Nanobody changes against a bacterial pentapeptide repeat-containing protein

The target, a bacterial pentapeptide repeat-containing protein or possibly one domain of it: MRRVFVRRRFEGCSFVGAKLNGARLGVEFAGCDFSSANLSRSFATDCRFVNCTFAEANLSDVHFISCVFEGCDFSAVKSLSGSVARSRFVGGVVALAQLEACITDGVVIR

The starting nanobody, numbered sequentially along the chain: QVQLVESGGGLVQAGGSLRLSCAASGSIIGTGIAGWYRQAPGKQRELVAAILPGGDIDYADSVKGRFTLSRDNAKNTVYLQMNSLKPEDTAVYYCNVIRGRMYWGQGTQVTVSS

The two are predicted to dock like this:
Amino acid sequence: MRRVFVRRRFEGCSFVGAKLNGARLGVEFAGCDFSSANLSRSFATDCRFVNCTFAEANLSDVHFISCVFEGCDFSAVKSLSGSVARSRFVGGVVALAQLEACITDGVVIR
Amino acid sequence: QVQLVESGGGLVQAGGSLRLSCAASGSIIGTGIAGWYRQAPGKQRELVAAILPGGDIDYADSVKGRFTLSRDNAKNTVYLQMNSLKPEDTAVYYCNVIRGRMYWGQGTQVTVSS
């Protein structure tokens, strides 16, 4: 099942348990809840995630290039792998061990 | 263990073309994220292009309009057609596939002379 969110900005939206596998994600997600979502094989380029929740989300084989994750907590994700090249993780929670299965070329963690 | 083998690199004058191929020893191209990264001397490795299982393709801005990524699932092969080559395209090009785990080729040298 494939979803396309081109040029969409989402604020305060619930994607709890959503089947977003293989989806092309939008431009910005602010305060959105992706808890338990299937985001496997999803992709985004130049996308901003601000204060989003990913508890128990499946983020395997993602393609998140040049994205910004501001205030996002990845400590409770179910899985995280793929490419996050040139992405920035700012003001949230992500452990280096969680990125071991990712391409991290050019990643900034602050 | 699946292996990726790149070919098609070489020396070419600016403005020229090259076609890179990456053949997989197993059926991972059509079900994974497949593409190319490159690394020039003294620089960090960067994404060139990637094709997703659904067929969407992501190109680096520096190659848009000049490079075309494609795949042949029956041959387990991904291709990078590189046109209008510039000296700044000089790098080792690495085939990459992401499917449950990370697969990398050994790299193929592309040298673009001015």

All structures and outcomes here were computed, and none has been checked by experiment.

The first mutant, I33→L + R99→K, was inferior by the score to the starting design, which served as the reference. The binder's I33, in CDR1, had rested against target H63, while its R99, in CDR3, lay near the like-charged target R41. Lysine kept that positive charge, and leucine moved the branch point of the side chain. Conservative as these changes were, the mutant could not be placed reliably on the target.

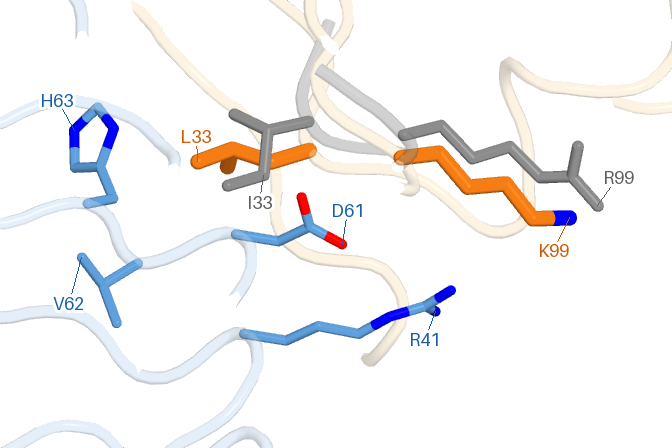
I33→L + R99→K beside target R41, D61, V62 and H63, with old side chains in gray, new ones in orange and target residues in blue. Throughout, dashed lines are the polar contacts of just the one model drawn; the text counts only contacts that most of the models share.

G32→Y + G100→M was predicted to destabilize the complex. The binder's G32 had no consistent contact, but its G100 had formed a backbone hydrogen bond to target D61. No dependable binding geometry emerged. Glycine permits backbone shapes that other residues resist, so either loop may have lost a shape it needed.

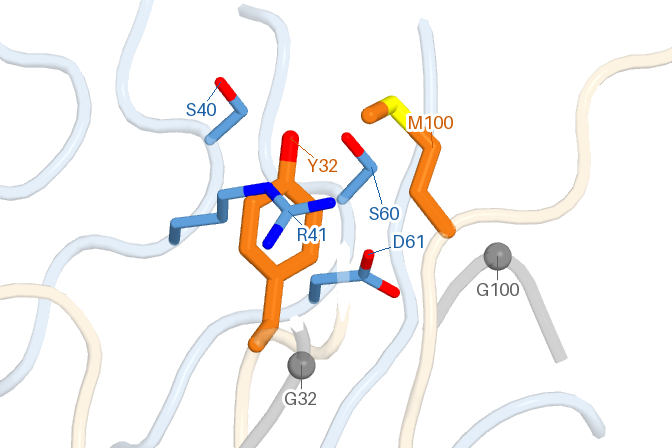
G32→Y + G100→M overlaid on the earlier pose, near target S40, R41, S60 and D61.

For R101→Q + M102→L, both in CDR3, predicted binding was much stronger, and this mutant became the reference. Binder position 101 made no lasting contact before or after, and leucine at 102 lay against target I103 as methionine had. The contacts therefore did not explain the gain. A less flexible hydrophobic side chain may have helped, as may removing a positive charge opposite an arginine-bearing surface.

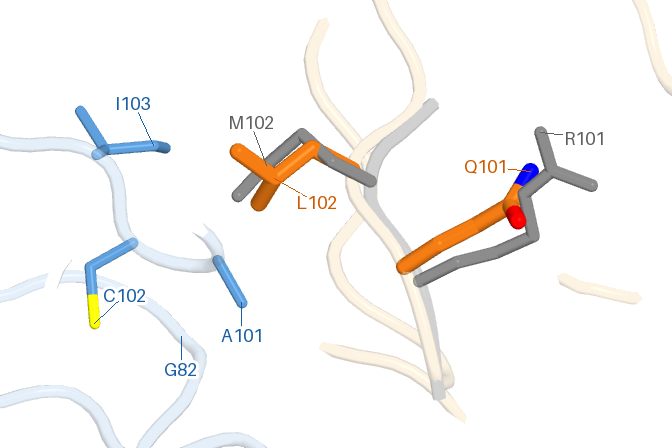
R101→Q + M102→L with target G82, A101, C102 and I103.

D58→N + R99→K was predicted to be severely damaging. The binder's D58, in CDR2, had hydrogen-bonded to target T45 and H63, whereas its R99 only grazed target D61. Asparagine is about the size of aspartate but trades a charged acceptor for a neutral amide. That might have disturbed those bonds, although the mutant had no reliable pose to inspect.

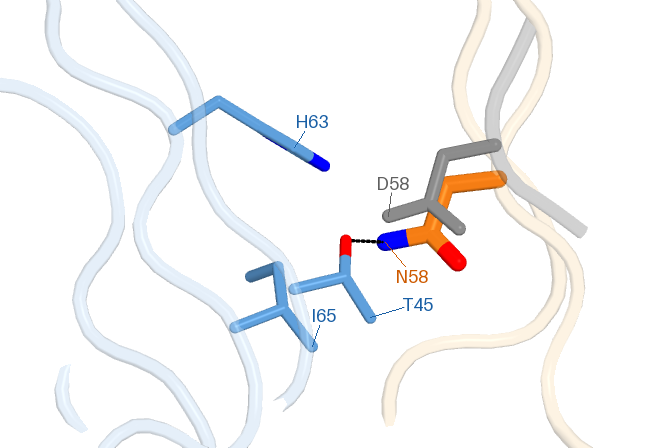
D58→N with target T45, H63 and I65.

L52→S + I98→S was far superior by the score and was carried forward as the reference. In CDR2, serine 52 kept leucine's contact with target F43 and gave up the one with H63. In CDR3, isoleucine 98 had lain against target D61, G82 and I103; serine instead hydrogen-bonded to D61, a suitable partner for a hydroxyl. The binder's I33 also gained contacts with target R41 and F43, and its L47 with target H63. Together, the smaller side chains may have let the surfaces settle closer.

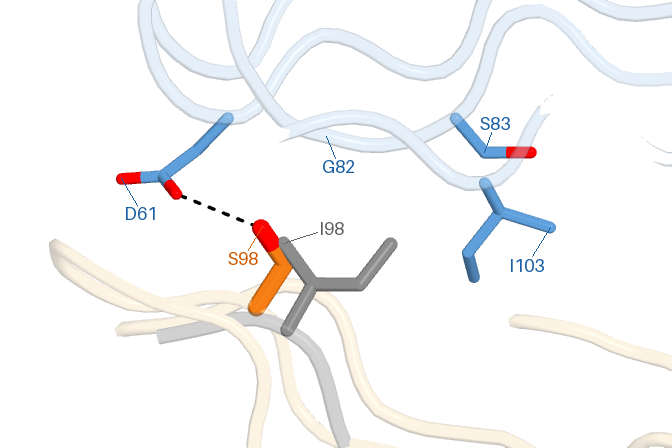
I98→S with target D61, G82, S83 and I103.

With D56→T + S98→P, predicted binding was much weaker. The binder's D56, in CDR2, had formed salt bridges with target R2 and R24 and touched F43, but neutral threonine merely leaned on R24. Proline 98 reached target D61 and G82 without serine's hydrogen bond. New contacts from binder I33 to target V62 and binder L102 to target A101 apparently could not repay these polar losses.

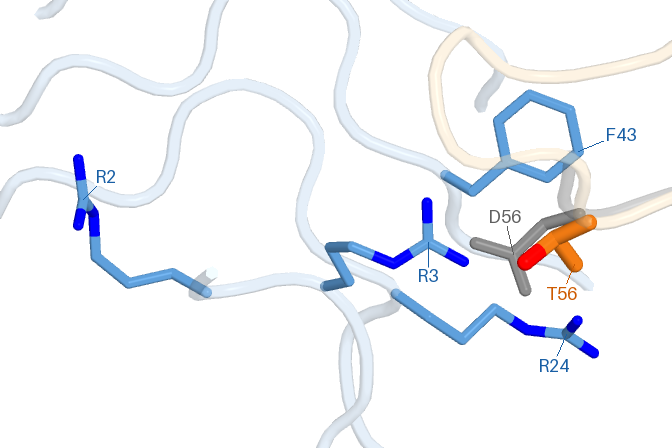
D56→T with target R2, R3, R24 and F43.

I33→L + A50→Q + L102→E was predicted to destabilize the complex greatly. In the reference, binder I33 lay on target R41 and F43, binder A50 skimmed target F43 and H63, and binder L102 covered target G82, C102 and I103. The mutant found no convincing placement. A charge on that nonpolar patch was a plausible cost, as was crowding at binder position 50.

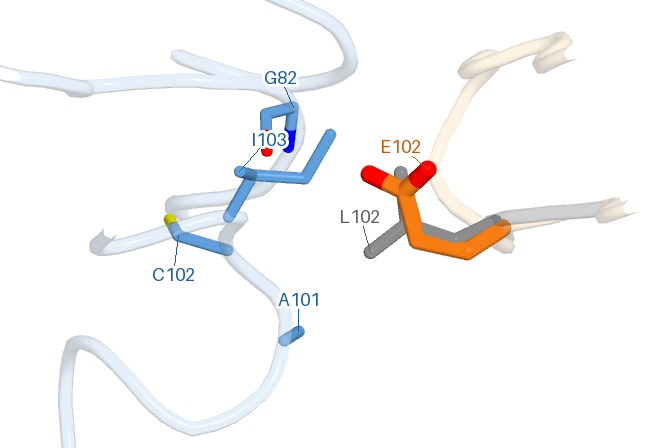
L102→E overlaid on the earlier pose, near target G82, A101, C102 and I103.

I33→E + R99→H was far inferior by the score. Glutamate might in principle have paired with target R41, but it replaced a hydrophobic side chain that also touched target F43. Histidine replaced the binder arginine whose backbone bonded to target D61. With the mutant's position unresolved, neither change could be singled out.

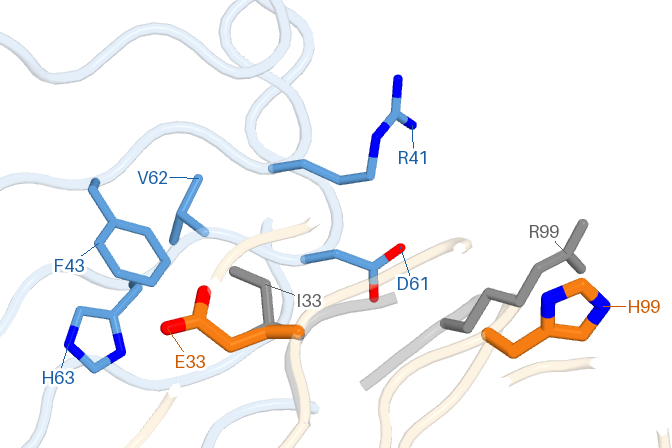
I33→E + R99→H overlaid on the earlier pose, near target R41, F43, D61, V62 and H63.

The CDR2 pair P53→I + G54→V was predicted to be highly damaging. Isoleucine reached target G22 and R41, where proline had only brushed R41. Valine, however, lost glycine's backbone hydrogen bond to target R2 and scarcely met G22. Binder D56 also left target F43, and binder R99 lost its backbone bond to target D61. Two adjacent beta-branched residues may have distorted the loop.

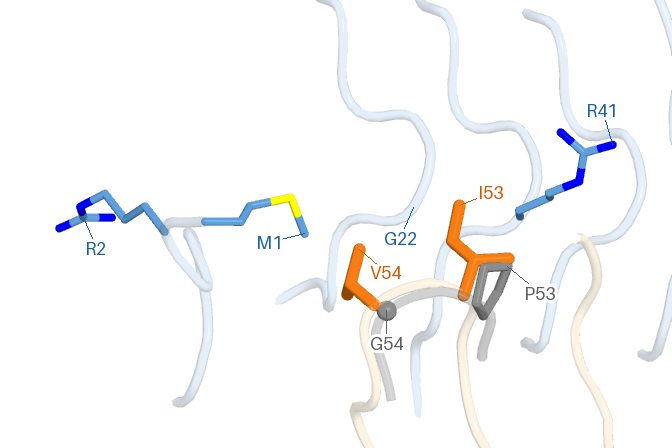
P53→I + G54→V with target M1, R2, G22 and R41.

Predicted binding was far weaker for T31→A + S52→W. The binder's T31 had been in only marginal contact with target R41, while its S52 sat against target F43. No trustworthy pose was obtained. Tryptophan probably overfilled the space at 52, though the alanine could also have contributed.

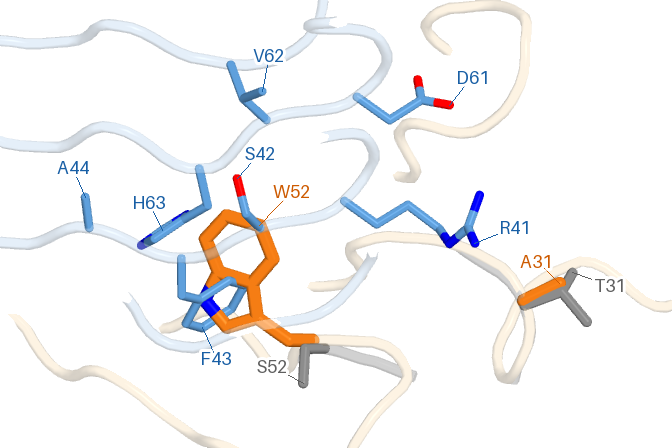
T31→A + S52→W overlaid on the earlier pose, near target R41, F43, D61 and H63.

I33→Q + I51→E was predicted to destabilize the complex severely. It made two binder isoleucines polar, one that had lain on target R41 and F43 and one that hardly reached F43. How the mutant would dock remained uncertain. Isoleucine at 51 commonly faces a nanobody's core, so a charge there may have unsettled CDR2 itself.

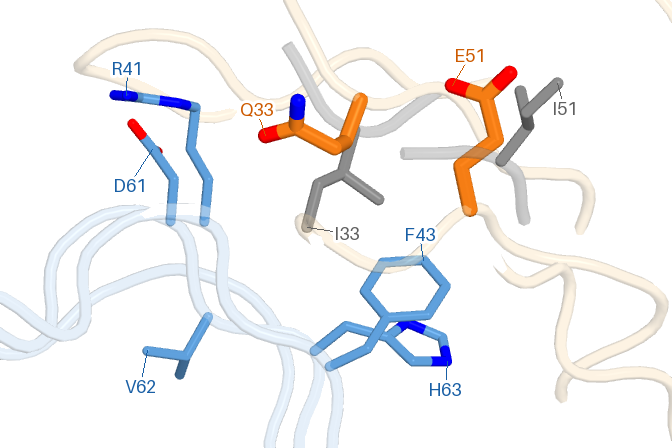
I33→Q + I51→E overlaid on the earlier pose, near target R41, F43, D61, V62 and H63.

G54→Q + G100→N + L102→W was much inferior by the score. Glutamine 54 lost the backbone bond to target R2 and only grazed G22, while asparagine 100 preserved the backbone bond to target D61. Tryptophan 102 touched target A101 and I103 and hydrogen-bonded to the A101 backbone, but surrendered leucine's contacts with G82 and C102. The new bond seemingly did not offset the poorer fit.

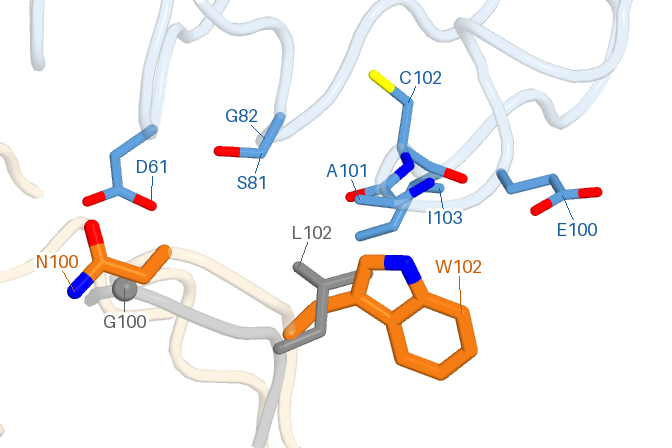
G100→N + L102→W with target D61, G82, A101, C102 and I103.

P53→E + G54→F + N96→Y was predicted to be advantageous and became the reference. Glutamate 53 turned a glancing contact with target R41 into a salt bridge. Phenylalanine 54 gave up the backbone bond to target R2 but lay against R2 and G22, as neither valine nor glutamine had; a flat ring suits an arginine side chain. In CDR3, tyrosine 96 rested on target I103, which asparagine had scarcely reached. Any of the three could have contributed.

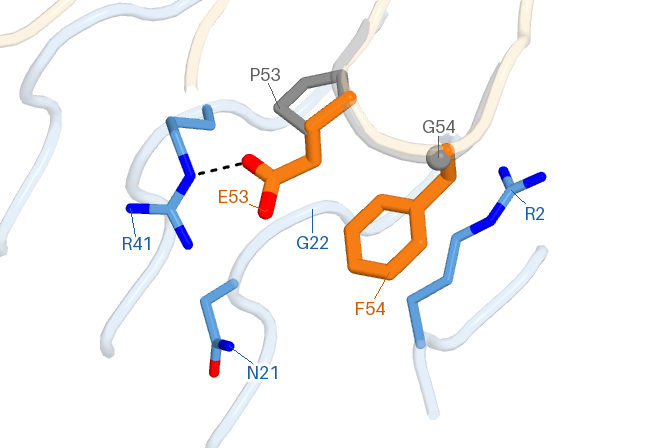
P53→E + G54→F with target R2, N21, G22 and R41.

For S52→L + D58→L + R99→V, predicted binding was much weaker. The binder's S52 had touched target F43, and its R99 had bonded through the backbone to target D61, despite lying near target R41. Leucine at 58 could not reproduce aspartate's hydrogen bonds to target T45 and H63. That loss and the renewed bulk at 52 may explain why no clear pose formed.

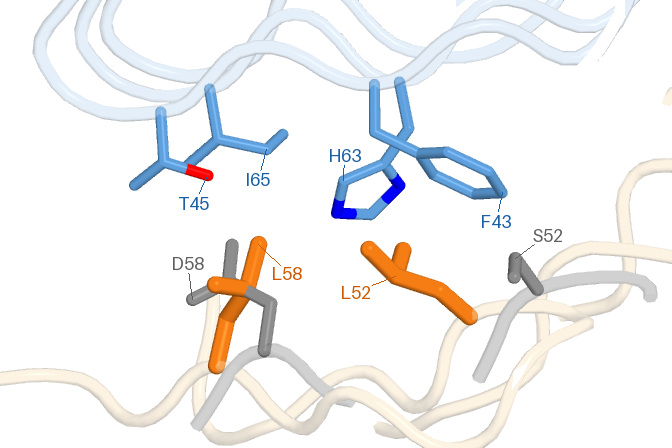
S52→L + D58→L with target F43, T45, H63 and I65.

G32→F + A50→P + Y96→F was predicted to be very damaging. Binder G32 had just reached target R41, binder A50 had skimmed target F43 and H63, and binder Y96 had lain on target I103. The mutant could not be positioned with any certainty. Losing tyrosine's hydroxyl looked the mildest change; proline in a strand or a ring replacing glycine seemed likelier to disrupt the binder's backbone.

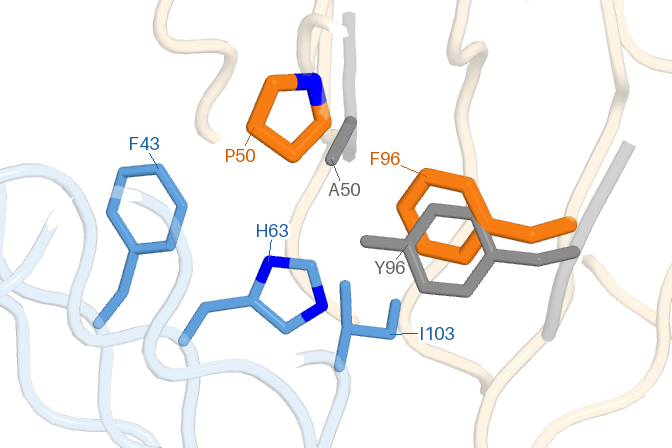
A50→P + Y96→F with target F43, H63 and I103.

F54→G + D58→N + S98→I was far inferior by the score. It removed the binder's ring from target R2 and G22, neutralized the aspartate bonded to target T45 and H63, and took away the hydroxyl bonded to target D61. With three contact points altered together and no credible pose, the cost could not be apportioned.

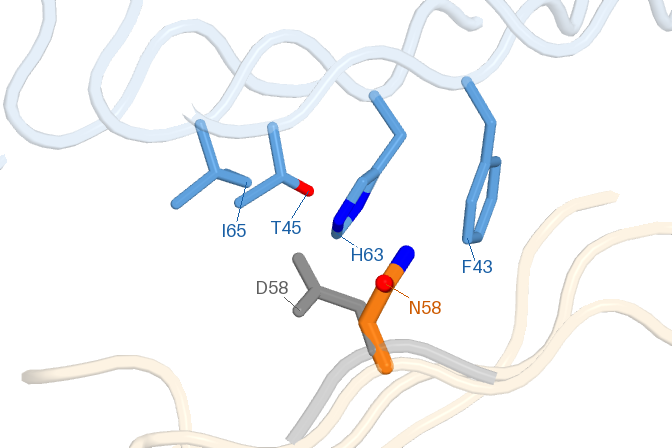
D58→N overlaid on the earlier pose, near target F43, T45, H63 and I65.

A50→F + S52→Y was predicted to destabilize the complex markedly. Both new rings reached target H63, and the tyrosine hydrogen-bonded to it while keeping serine's contact with F43. Yet binder I33 lost target F43, and binder D58 lost target T45, hydrogen bond included, while gaining a salt bridge to target R24. The added bulk appeared to displace neighbours that had already fitted well.

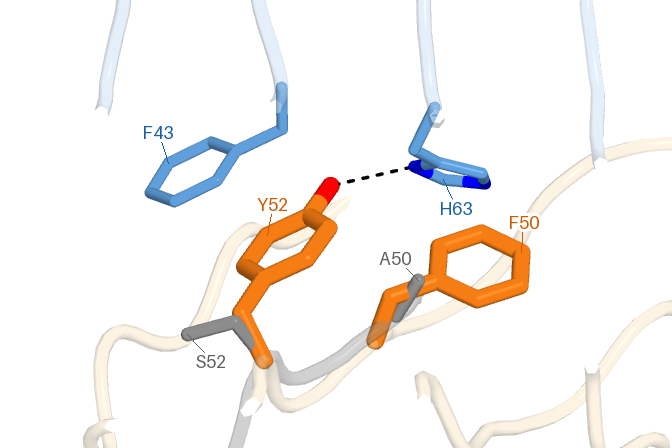
A50→F + S52→Y with target F43 and H63.

With D58→N + Y96→H, predicted binding was far weaker. Asparagine kept the hydrogen bond to target T45 and touched F43 and I65, but lost the bond to H63. Histidine 96 still lay on target I103, while binder R99 lost its backbone bond to target D61. Every mutant replacing D58 had fared badly, which suggested a need for the carboxylate, although that change was never made alone.

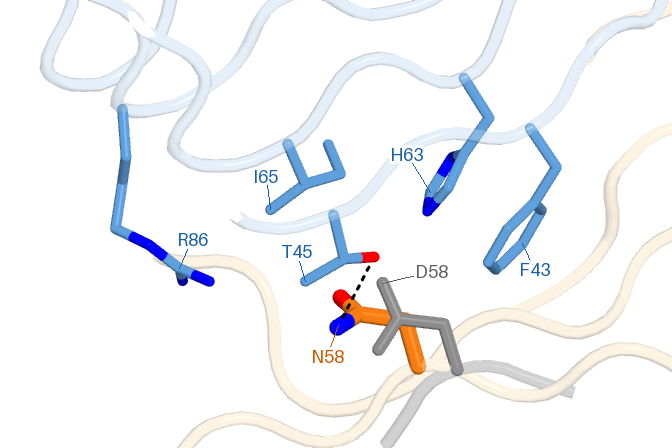
D58→N with target F43, T45, H63, I65 and R86.

The best design overall thus carried L52→S + P53→E + G54→F + N96→Y + I98→S + R101→Q + M102→L. It was far superior to the start by the score, and its interface was predicted with confidence.

Its sequence: QVQLVESGGGLVQAGGSLRLSCAASGSIIGTGIAGWYRQAPGKQRELVAAISEFGDIDYADSVKGRFTLSRDNAKNTVYLQMNSLKPEDTAVYYCYVSRGQLYWGQGTQVTVSS

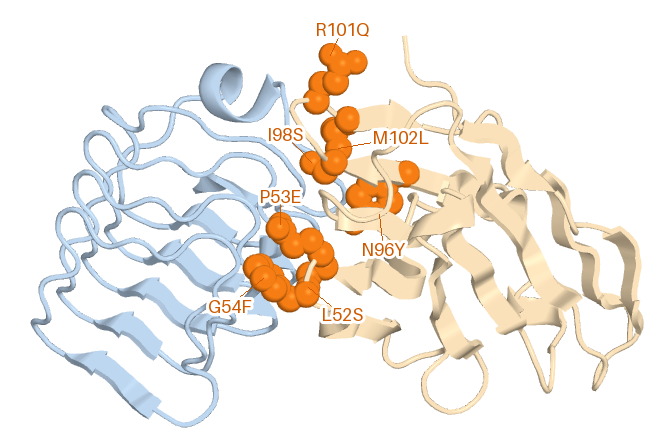
The whole final complex, with the target in pale blue, the binder in pale orange and side chains differing from the start as orange spheres.

For this target, the predictions favored acidic CDR2 side chains: binder E53 against target R41, D56 against target R2 and R24, and D58 bonded to target T45 and H63. They favored an aromatic ring at binder 54 over target R2 and G22, isoleucine at binder 33 on target R41, F43 and H63, and small residues at binder 50 and 52. Target D61 was best met by the binder's S98 hydroxyl and the backbone of its R99 and G100.

Around target I103, the predictions favored hydrophobic cover from binder Y37, Y96, L102 and W104. The binder's framework also supplied a hydrogen bond from Y37 to target S83, a salt bridge from R45 to target D105, and L47 against target H63 and I65, though these positions were never varied.

The predictions disfavored bulk at binder 32, 50 and 52, neutral replacements at 56 and 58, polar residues at 33, and charge or a large ring at 102. Replacing binder R99 never helped either, despite the like charge nearby. Since every mutant combined changes, these preferences remain inferences about the individual positions.